# Fitting a nanobody to a charged helical surface of a GntR regulator

This site on the GntR HTH regulatory protein from Exiguobacterium mixes acidic, basic and hydrophobic side chains on a largely helical surface. A binder has to cover the hydrophobic ones while giving a partner to any polar group it takes away from water. The binder here is a nanobody, numbered sequentially along its chain, as is the target. All structures and effects on binding are computed estimates, and none has been tested at the bench.

Target sequence: MEKKRNAFETNISAIKTMIEKDGFVPGDRIPSERELAERLSISRPSVREALRTLAYLGIIETRHGGGSFLLNRDDHTYIQIIAQFLVTGDSKFEDLAGTLRLLEQAAFVQLADVSILEEHVDSDAAFRETLIATIDNDLFERIWRQVNAFYQSFGQGELYTRAEREAFLKRS

Starting nanobody: EVQLVESGGGLVQAGGSLRLSCVASGITSNMKDMAWYRQPPGNERDWVATIMILQTLYADSVKGRFTVSRDNAKNTLYLQMNSLEPEDTATYYCWDKVRDIWGQGTLVTVSS

Predicted complex (target, then binder):
Amino acid sequence: MEKKRNAFETNISAIKTMIEKDGFVPGDRIPSERELAERLSISRPSVREALRTLAYLGIIETRHGGGSFLLNRDDHTYIQIIAQFLVTGDSKFEDLAGTLRLLEQAAFVQLADVSILEEHVDSDAAFRETLIATIDNDLFERIWRQVNAFYQSFGQGELYTRAEREAFLKRS
Amino acid sequence: EVQLVESGGGLVQAGGSLRLSCVASGITSNMKDMAWYRQPPGNERDWVATIMILQTLYADSVKGRFTVSRDNAKNTLYLQMNSLEPEDTATYYCWDKVRDIWGQGTLVTVSS
């Protein structure tokens, strides 16, 4: 039931934990397959599969000469790939927009002081991003960012008009 | 296919009230934002109000006088207009923002 999936997930988690524990930052070289296998007590083929998956997800890149390097975690290509497979009709775009509005309205109801949004009234994107940041909830913001990235991949217009953003500032 | 049909417009004296309806044929079960706009004679469409899941936003010119509500069982959006003024004279439209679908409009004329 869990043998193959559990081992793969375990290996990914082990590498993630090592990256965090050892303080690797974007641009740093990740230890070799051999070193990872030794440190984590995992077979080299299993380590290779995990590193390949991390590279596919845009978490690391493998360079000529065999080294793997940690990438900036905000620069993932998989969102674009997933969006291409999910774009099959108008209802998915409507669902993305609707989901963003739900998340953003929840954030707005929680916000005590709207003045932080005033300087961003001219930009729907900046307004919404500033609003989400005020929640101070890392998981909430990550969920929002994923949905927003899918929404933006369609090149769509503003989620709120300027008049609506101004009305948000007046707590109408 | 979703269509929006406004009704309830007419002639009313200043200080009077009207209730507009916007009936959606098709699907309104999704949590989608709906808005009211109005177009005064010879002018651009102006935003009136937007009803969202957690709150409703109003333009300053109508705040306190107009109320938006929604009856999901009837797939109907309402605009209750009180204390009407001659400057409220316009064709009123409902808008499904996500689908970018407008109704045909209903004319409201407020006489002094």
């Amino acid at each position: 039931m869990e043998k193959k999936r559990n081992a793969f997930e375990t290996n990914i988690s082990a590498i993630k934990t090592m990256i965090e524990k050892d303080g690797f930052v974007p641009g740093d070289r990740i230890p070799s397959e051999r070193e990872l296998a030794e440190r984590l007590s995992i077979s080299r083929p299993s380590v290779r599969e995990a590193l390949r998956t991390l590279a596919y997800l845009g978490i690391i890149e493998t360079r000529h000469g065999g080294g793997s390097f940690l990438l900036n975690r905000d620069d993932h290509t998989y969102i674009q790939i997933i969006a291409q497979f999910l774009v099959t009709g108008d209802s998915k775009f409507e669902d993305l927009a609707g989901t963003l509005r739900l998340l953003e309205q929840a954030a707005f109801v929680q916000l005590a002081d709207v003045s932080i949004l005033e300087e961003h009234v001219d930009s729907d994107a900046a307004f919404r991003e500033t609003l989400i940041a005020t929640i101070d909830n890392d998981l909430f913001e990550r969920i929002w960012r994923q949905v927003n990235a899918f929404y933006q991949s369609f090149g769509q217009g503003e989620l709120y008009t300027r008049a609506e953003r101004e009305a948000f500032l007046k707590r109408s | 296919e979703v269509q929006l049909v406004e009704s309830g417009g007419g002639l009313v004296q200043a200080g009077g009230s009207l209730r507009l309806s916007c009936v959606a044929s098709g699907i309104t079960s999704n949590m989608k934002d709906m808005a009211w706009y109005r177009q005064p004679p010879g002018n651009e469409r102006d935003w009136v109000a937007t009803i969202m899941i957690l709150q409703t936003l109003y333009a300053d010119s109508v705040k306190g006088r107009f109320t938006v509500s929604r009856d999901n069982a009837k797939n109907t959006l309402y605009l209750q207009m009180n204390s009407l003024e001659p400057e409220d004279t316009a064709t009123y439209y409902c808008w499904d923002k996500v689908r970018d679908i407008w109704g045909q409009g209903t004319l409201v004329t407020v006489s002094s």

In the starting model, CDR2 lies across target L102, Q105 and F168, while the framework meets the helix bearing target E164 and A167. CDR1 and CDR3 supply salt bridges to target E94, R101 and E164.

## The CDR2 tip and the surrounding salt bridges

Round 1 tries L54->R in CDR2, and the nanobody is far less likely to bind, by the model. The leucine rests against target Q105 and A106, with its backbone hydrogen-bonded to Q105. The variant has no reliable placement, perhaps because a long, charged side chain is poorly accommodated on this uncharged patch.

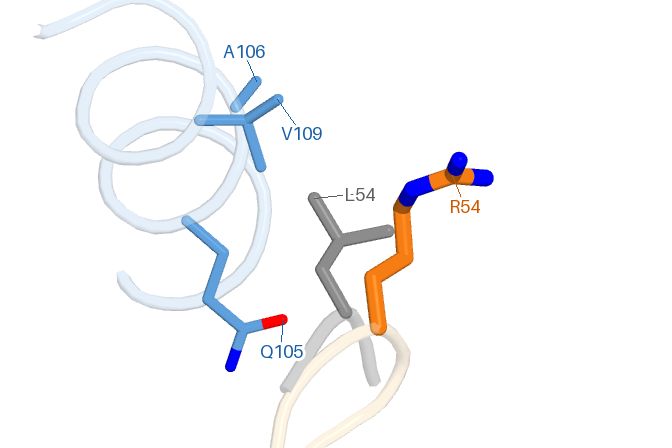
L54->R near target Q105, A106 and V109, with the old side chain gray, the new one orange and the target's residues blue. The close-ups each come from a single predicted structure, whose polar contacts are dashed; the text follows the consensus of the predictions, so the two can differ.

In round 2, K97->Y + R99->Y in CDR3 is predicted to be deleterious. Binder K97 pairs with target E164, despite lying close to the like-charged target R101, and binder R99 pairs with target E94. Tyrosines can preserve neither salt bridge, which may explain why the model cannot settle on a pose.

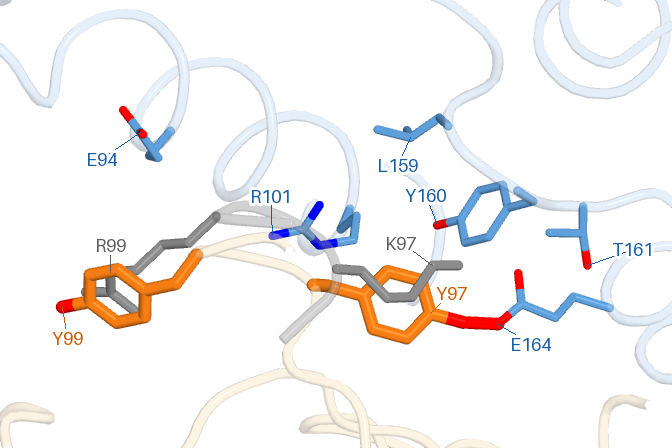
K97->Y + R99->Y with target E94, R101, L159 and E164.

Round 3 combines D33->S in CDR1 with Q55->L in CDR2, and predicted affinity is much lower. Binder D33 forms a salt bridge with target R101, whereas Q55 only grazes target F108 and F168. Leaving the arginine unpaired is a plausible cost, but with two changes and no dependable pose, the blame cannot be assigned.

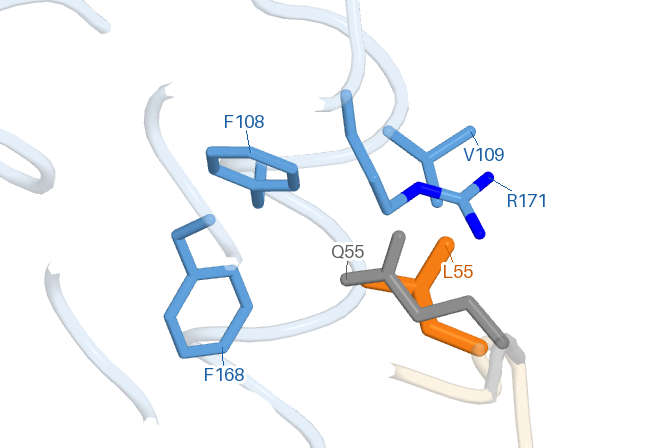
Q55->L beside target F108, V109 and F168.

Round 4 brings K32->L + I53->Q, which is favored by the calculation and becomes the best design so far. In CDR1, position 32 gives up its salt bridge to target E94 and makes no lasting contact, while binder L54 slips off target A106. In CDR2, Q53 still leans on target L102, as isoleucine did, and adds a hydrogen bond to the backbone of target G98. That dual role is an attractive explanation, although the two mutations are not separated.

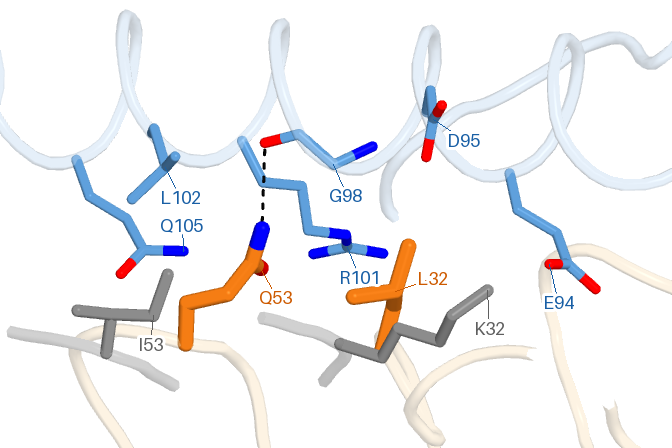
K32->L + I53->Q with target E94, G98, L102 and Q105.

## The rim of the site and the aromatic patch

With S29->H + K97->Y, round 5 is inferior by the score. In CDR1, histidine exchanges the serine's hydrogen bond to target E94 for one to D95 and touches target S91. Binder Y97 lies against target R101 and L159, but loses the lysine's salt bridge to target E164 and its hydrogen bond to the L159 backbone. Packing seems a poor substitute for those polar links, though the histidine may also contribute.

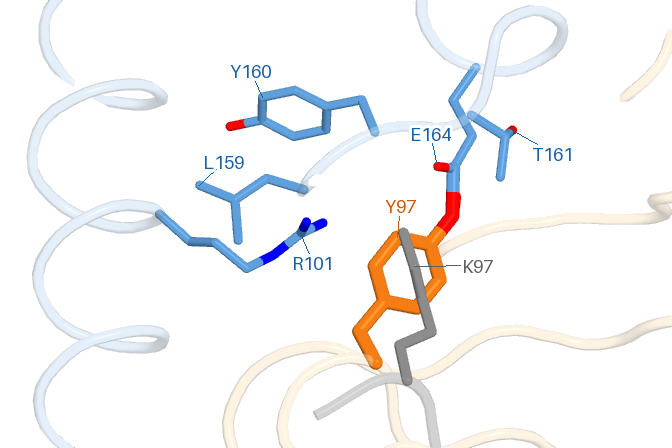
K97->Y among target R101, L159, Y160 and E164.

D33->I + R99->N, in round 6, is strongly disfavored by the calculation. The pair removes the nanobody's salt bridges to both target R101 and target E94, and no convincing complex emerges. Losing two neighboring charge pairs together may be too costly.

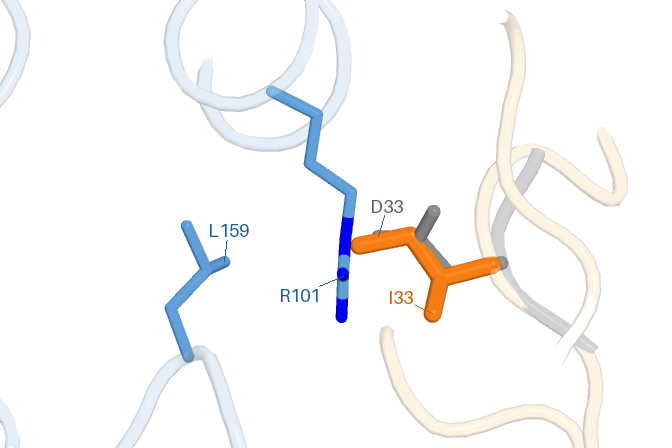
D33->I near target R101 and L159, with the variant laid onto the earlier design's pose.

Round 7 tests Q55->L alone, and the design is more likely to bind, by the model, so the leucine is carried forward. The glutamine by now contacts target Q105 and F168. Leucine keeps both, reaches target F108 and gains a backbone hydrogen bond to Q105. A nonpolar side chain probably suits the two aromatic rings better than an amide does. In hindsight, this shifts suspicion in round 3 toward D33->S, although the background differs.

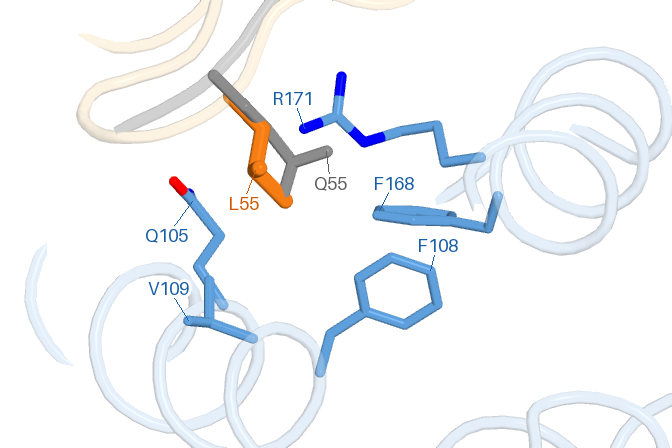
Q55->L with target Q105, F108 and F168.

## The region between target E94 and E164

Round 8 introduces T50->D in CDR2 + V98->E in CDR3, and predicted affinity falls sharply. Binder T50 hydrogen-bonds to target E164, and V98 sits against target F93, E94 and A97. The variant cannot be placed with confidence. Each new carboxylate would be near a target glutamate, so repulsion is a reasonable guess, especially where aspartate replaces a direct hydrogen-bond partner.

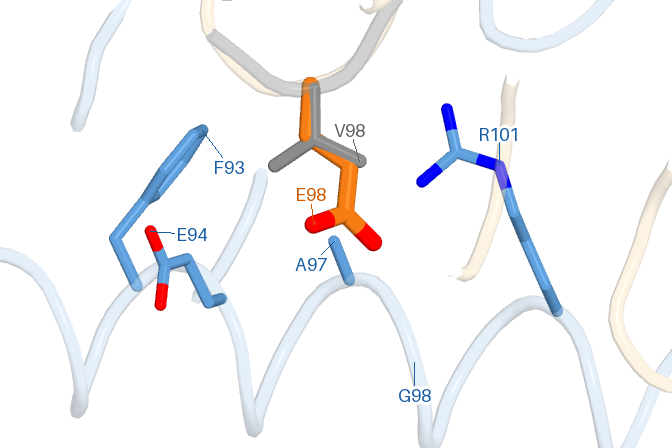
V98->E near target F93, E94, A97 and R101, with the variant laid onto the earlier design's pose.

In round 9, N30->R is predicted to be neutral and is not kept. Neither side chain at this CDR1 position makes a persistent contact with the target, so the added charge apparently has nothing to work on.

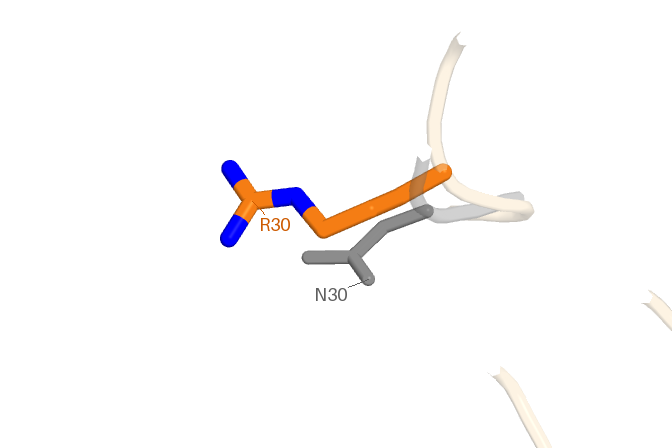
N30->R, with no target residue close enough to be drawn.

Round 10 pairs D33->L + T50->I and is far inferior by the score. Hydrocarbon replaces both the salt bridge to target R101 and the hydrogen bond to target E164, and the model finds no trustworthy pose. Covering two charged groups without compensating them would be expensive, if that is what happens here.

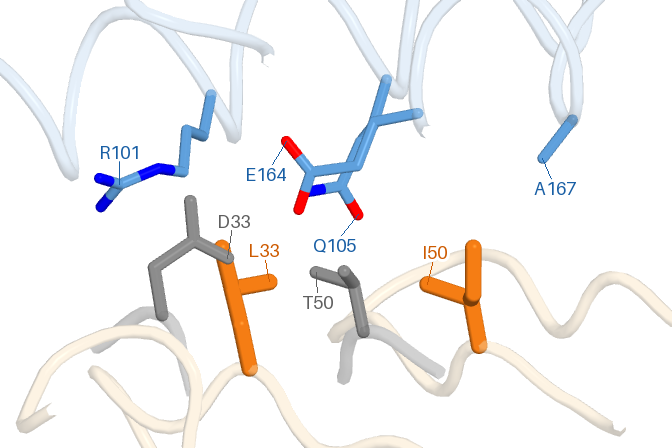
D33->L + T50->I with target R101, Q105 and E164.

For round 11, D33->A + V98->D is predicted to be beneficial, and both mutations join the best design so far. Binder A33 still touches target R101, but the salt bridge now comes from D98 in CDR3. Position 98 retains contact with target E94 while letting go of F93 and A97, and binder M52 gains contacts with target R101 and Y160. The arginine has changed partners, and the small alanine may leave room for closer packing. The earlier substitutions at 33 supplied no replacement acid, which could account for the contrast.

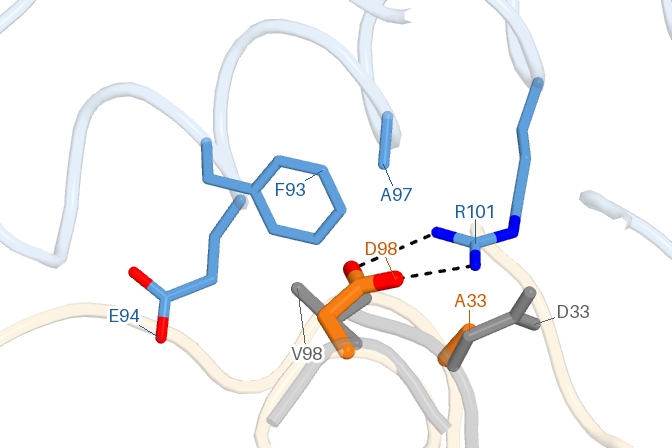
D33->A + V98->D with target F93, E94, A97 and R101.

## Around target R101 and Q105

Round 12, L55->Q + R99->L, leaves predicted affinity about the same and is set aside. Binder Q55 keeps the backbone hydrogen bond to target Q105 but contacts F168 in place of F108. Binder L99 touches target E94 without a salt bridge, and binder D96 now lies near that same acid. These contacts do not explain the tie, but the R99 bridge appears dispensable in this setting.

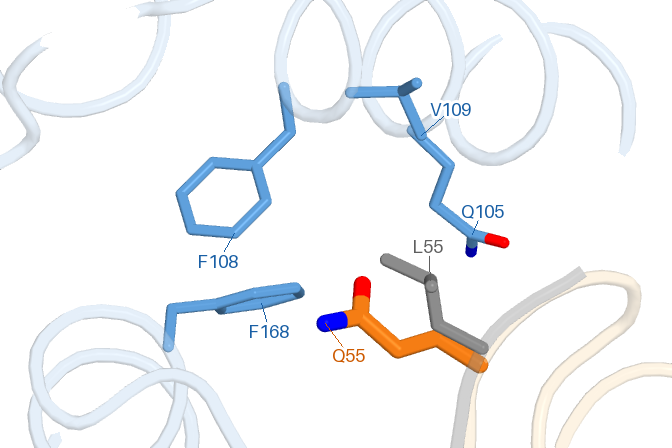
L55->Q beside target Q105, F108 and F168.

In round 13, L32->G + Q53->I is disfavored by the calculation. Binder L32 only brushes target E94 and G98, so glycine gives up little direct contact, though it may loosen the loop. Binder I53 stays on target L102 but loses the glutamine's hydrogen bonds to the target G98 backbone and to Q105. Nearby, binder M52 leaves target Y160 and L55 picks up target F168. The missing hydrogen bonds are the likeliest cost.

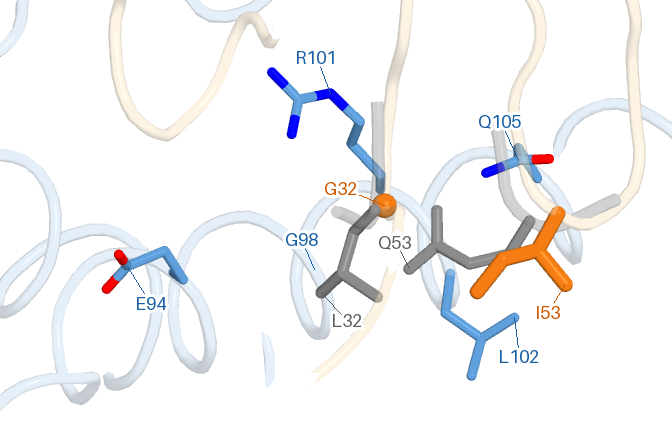
L32->G + Q53->I with target E94, G98, L102 and Q105.

Round 14 makes the single reversion D98->V, and predicted affinity is lower. Valine maintains contact with target E94 but cannot pair with target R101, and binder A33 offers no charge either. This isolates a contribution from D98, most probably its salt bridge.

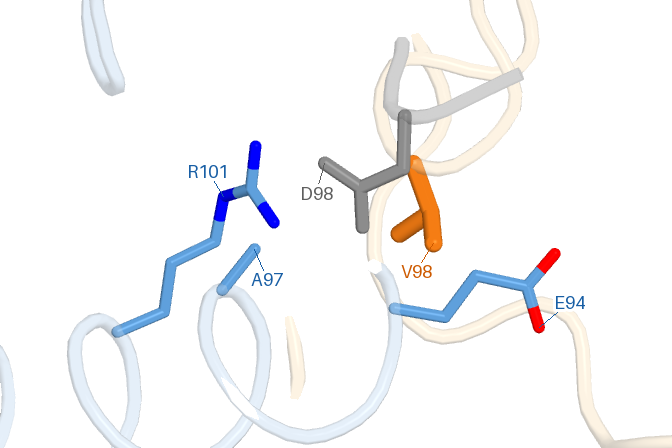
D98->V with target E94, A97 and R101.

M52->Y + R99->Y makes the round 15 variant much less likely to bind, by the model. Binder M52 fits among target R101, Q105, Y160 and F168, and R99 pairs with target E94. No credible pose remains to inspect. A rigid ring may not fit where flexible methionine does, but tyrosine at 99 also appears in the disfavored round 2 pair and could share the responsibility.

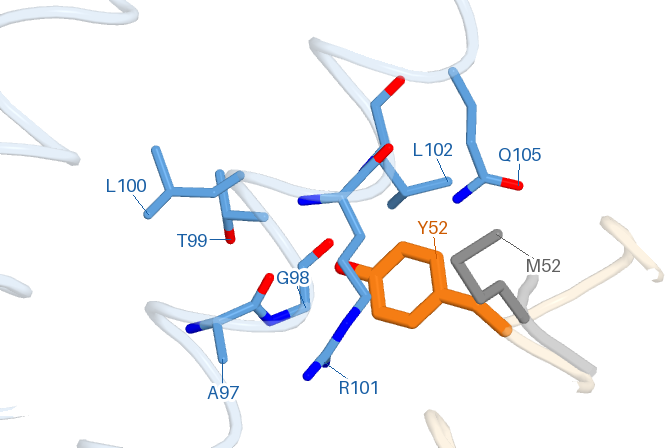
M52->Y near target G98, R101, L102 and Q105, with the variant laid onto the earlier design's pose.

Round 16 applies A33->D + Q53->I, which is predicted to be deleterious. Binder D33 regains its salt bridge to target R101 and hydrogen-bonds to target Q105. Binder I53 keeps target L102 and bonds to Q105 through its backbone, but loses the link to target G98. Other contacts reshuffle: binder M52 leaves target R101, L54 moves from target L102 to A106, and L55 loses its bond to target Q105. New contacts from binder L55 to target F168 and from K97 to the target L159 backbone apparently do not compensate. With D98 present, a second acid may add little, although Q53->I could explain the loss by itself.

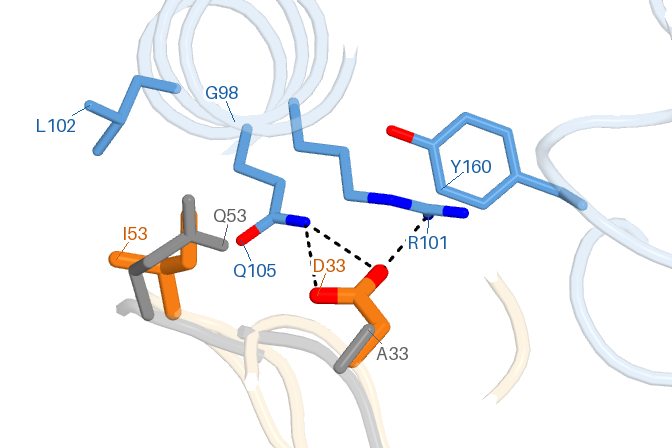
A33->D + Q53->I with target G98, R101, L102 and Q105.

In round 17, D98->E is indistinguishable by the score, and aspartate stays. Glutamate makes the same contact with target E94 and the same salt bridge to R101, so charge seems to matter more than length. This also points toward T50->D as the problem in round 8, with the caveat that binder D33 was still present then.

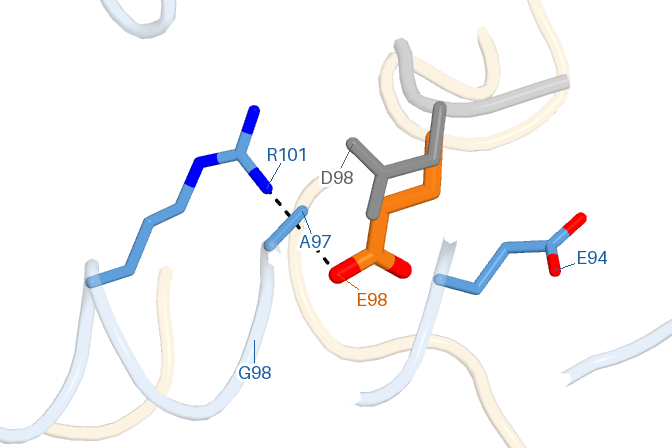
D98->E with target E94, A97 and R101.

## The assembled interface

The best design overall is that of round 11, carrying K32->L + D33->A + I53->Q + Q55->L + V98->D. It is far superior to the starting nanobody by the score, although confidence in its modeled interface is only moderate.

Final nanobody: EVQLVESGGGLVQAGGSLRLSCVASGITSNMLAMAWYRQPPGNERDWVATIMQLLTLYADSVKGRFTVSRDNAKNTLYLQMNSLEPEDTATYYCWDKDRDIWGQGTLVTVSS

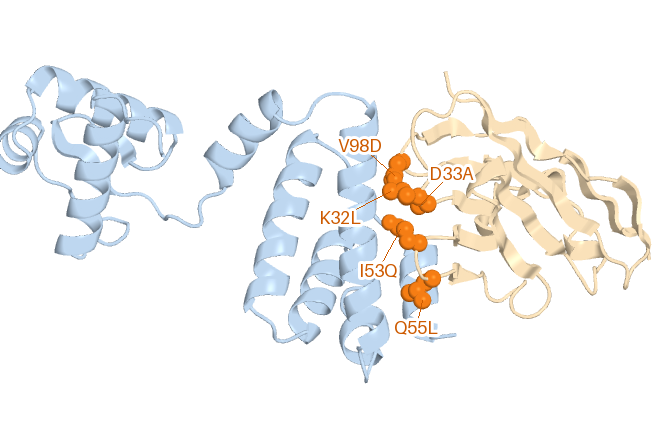
The whole final complex, with the target pale blue, the binder pale orange and the side chains that differ from the start as orange spheres.

The predictions favor an acidic partner for target R101, best supplied by aspartate or glutamate at binder position 98 alongside a small residue at 33. In CDR2, they favor flexible methionine at 52, glutamine at 53 to reach the target G98 backbone and Q105, and leucines at 54 and 55 against target L102, Q105 and F108. The advantage of L55 may depend on context. Target E164 appears to want both the hydroxyl of binder T50 and the charge of K97, though neither is tested alone. Binder W47 and L57 cover the surface around target A167, and D60 pairs with target K170, but these are never varied.

The salt bridges to target E94 look more negotiable, and extra charge at binder position 30 brings no predicted gain. The calculations argue most directly against arginine at 54 and against leaving target R101 unpaired. On the weaker evidence of paired mutations, they also discourage aspartate or isoleucine at 50, isoleucine at 53, and tyrosine at 52, 97 or 99.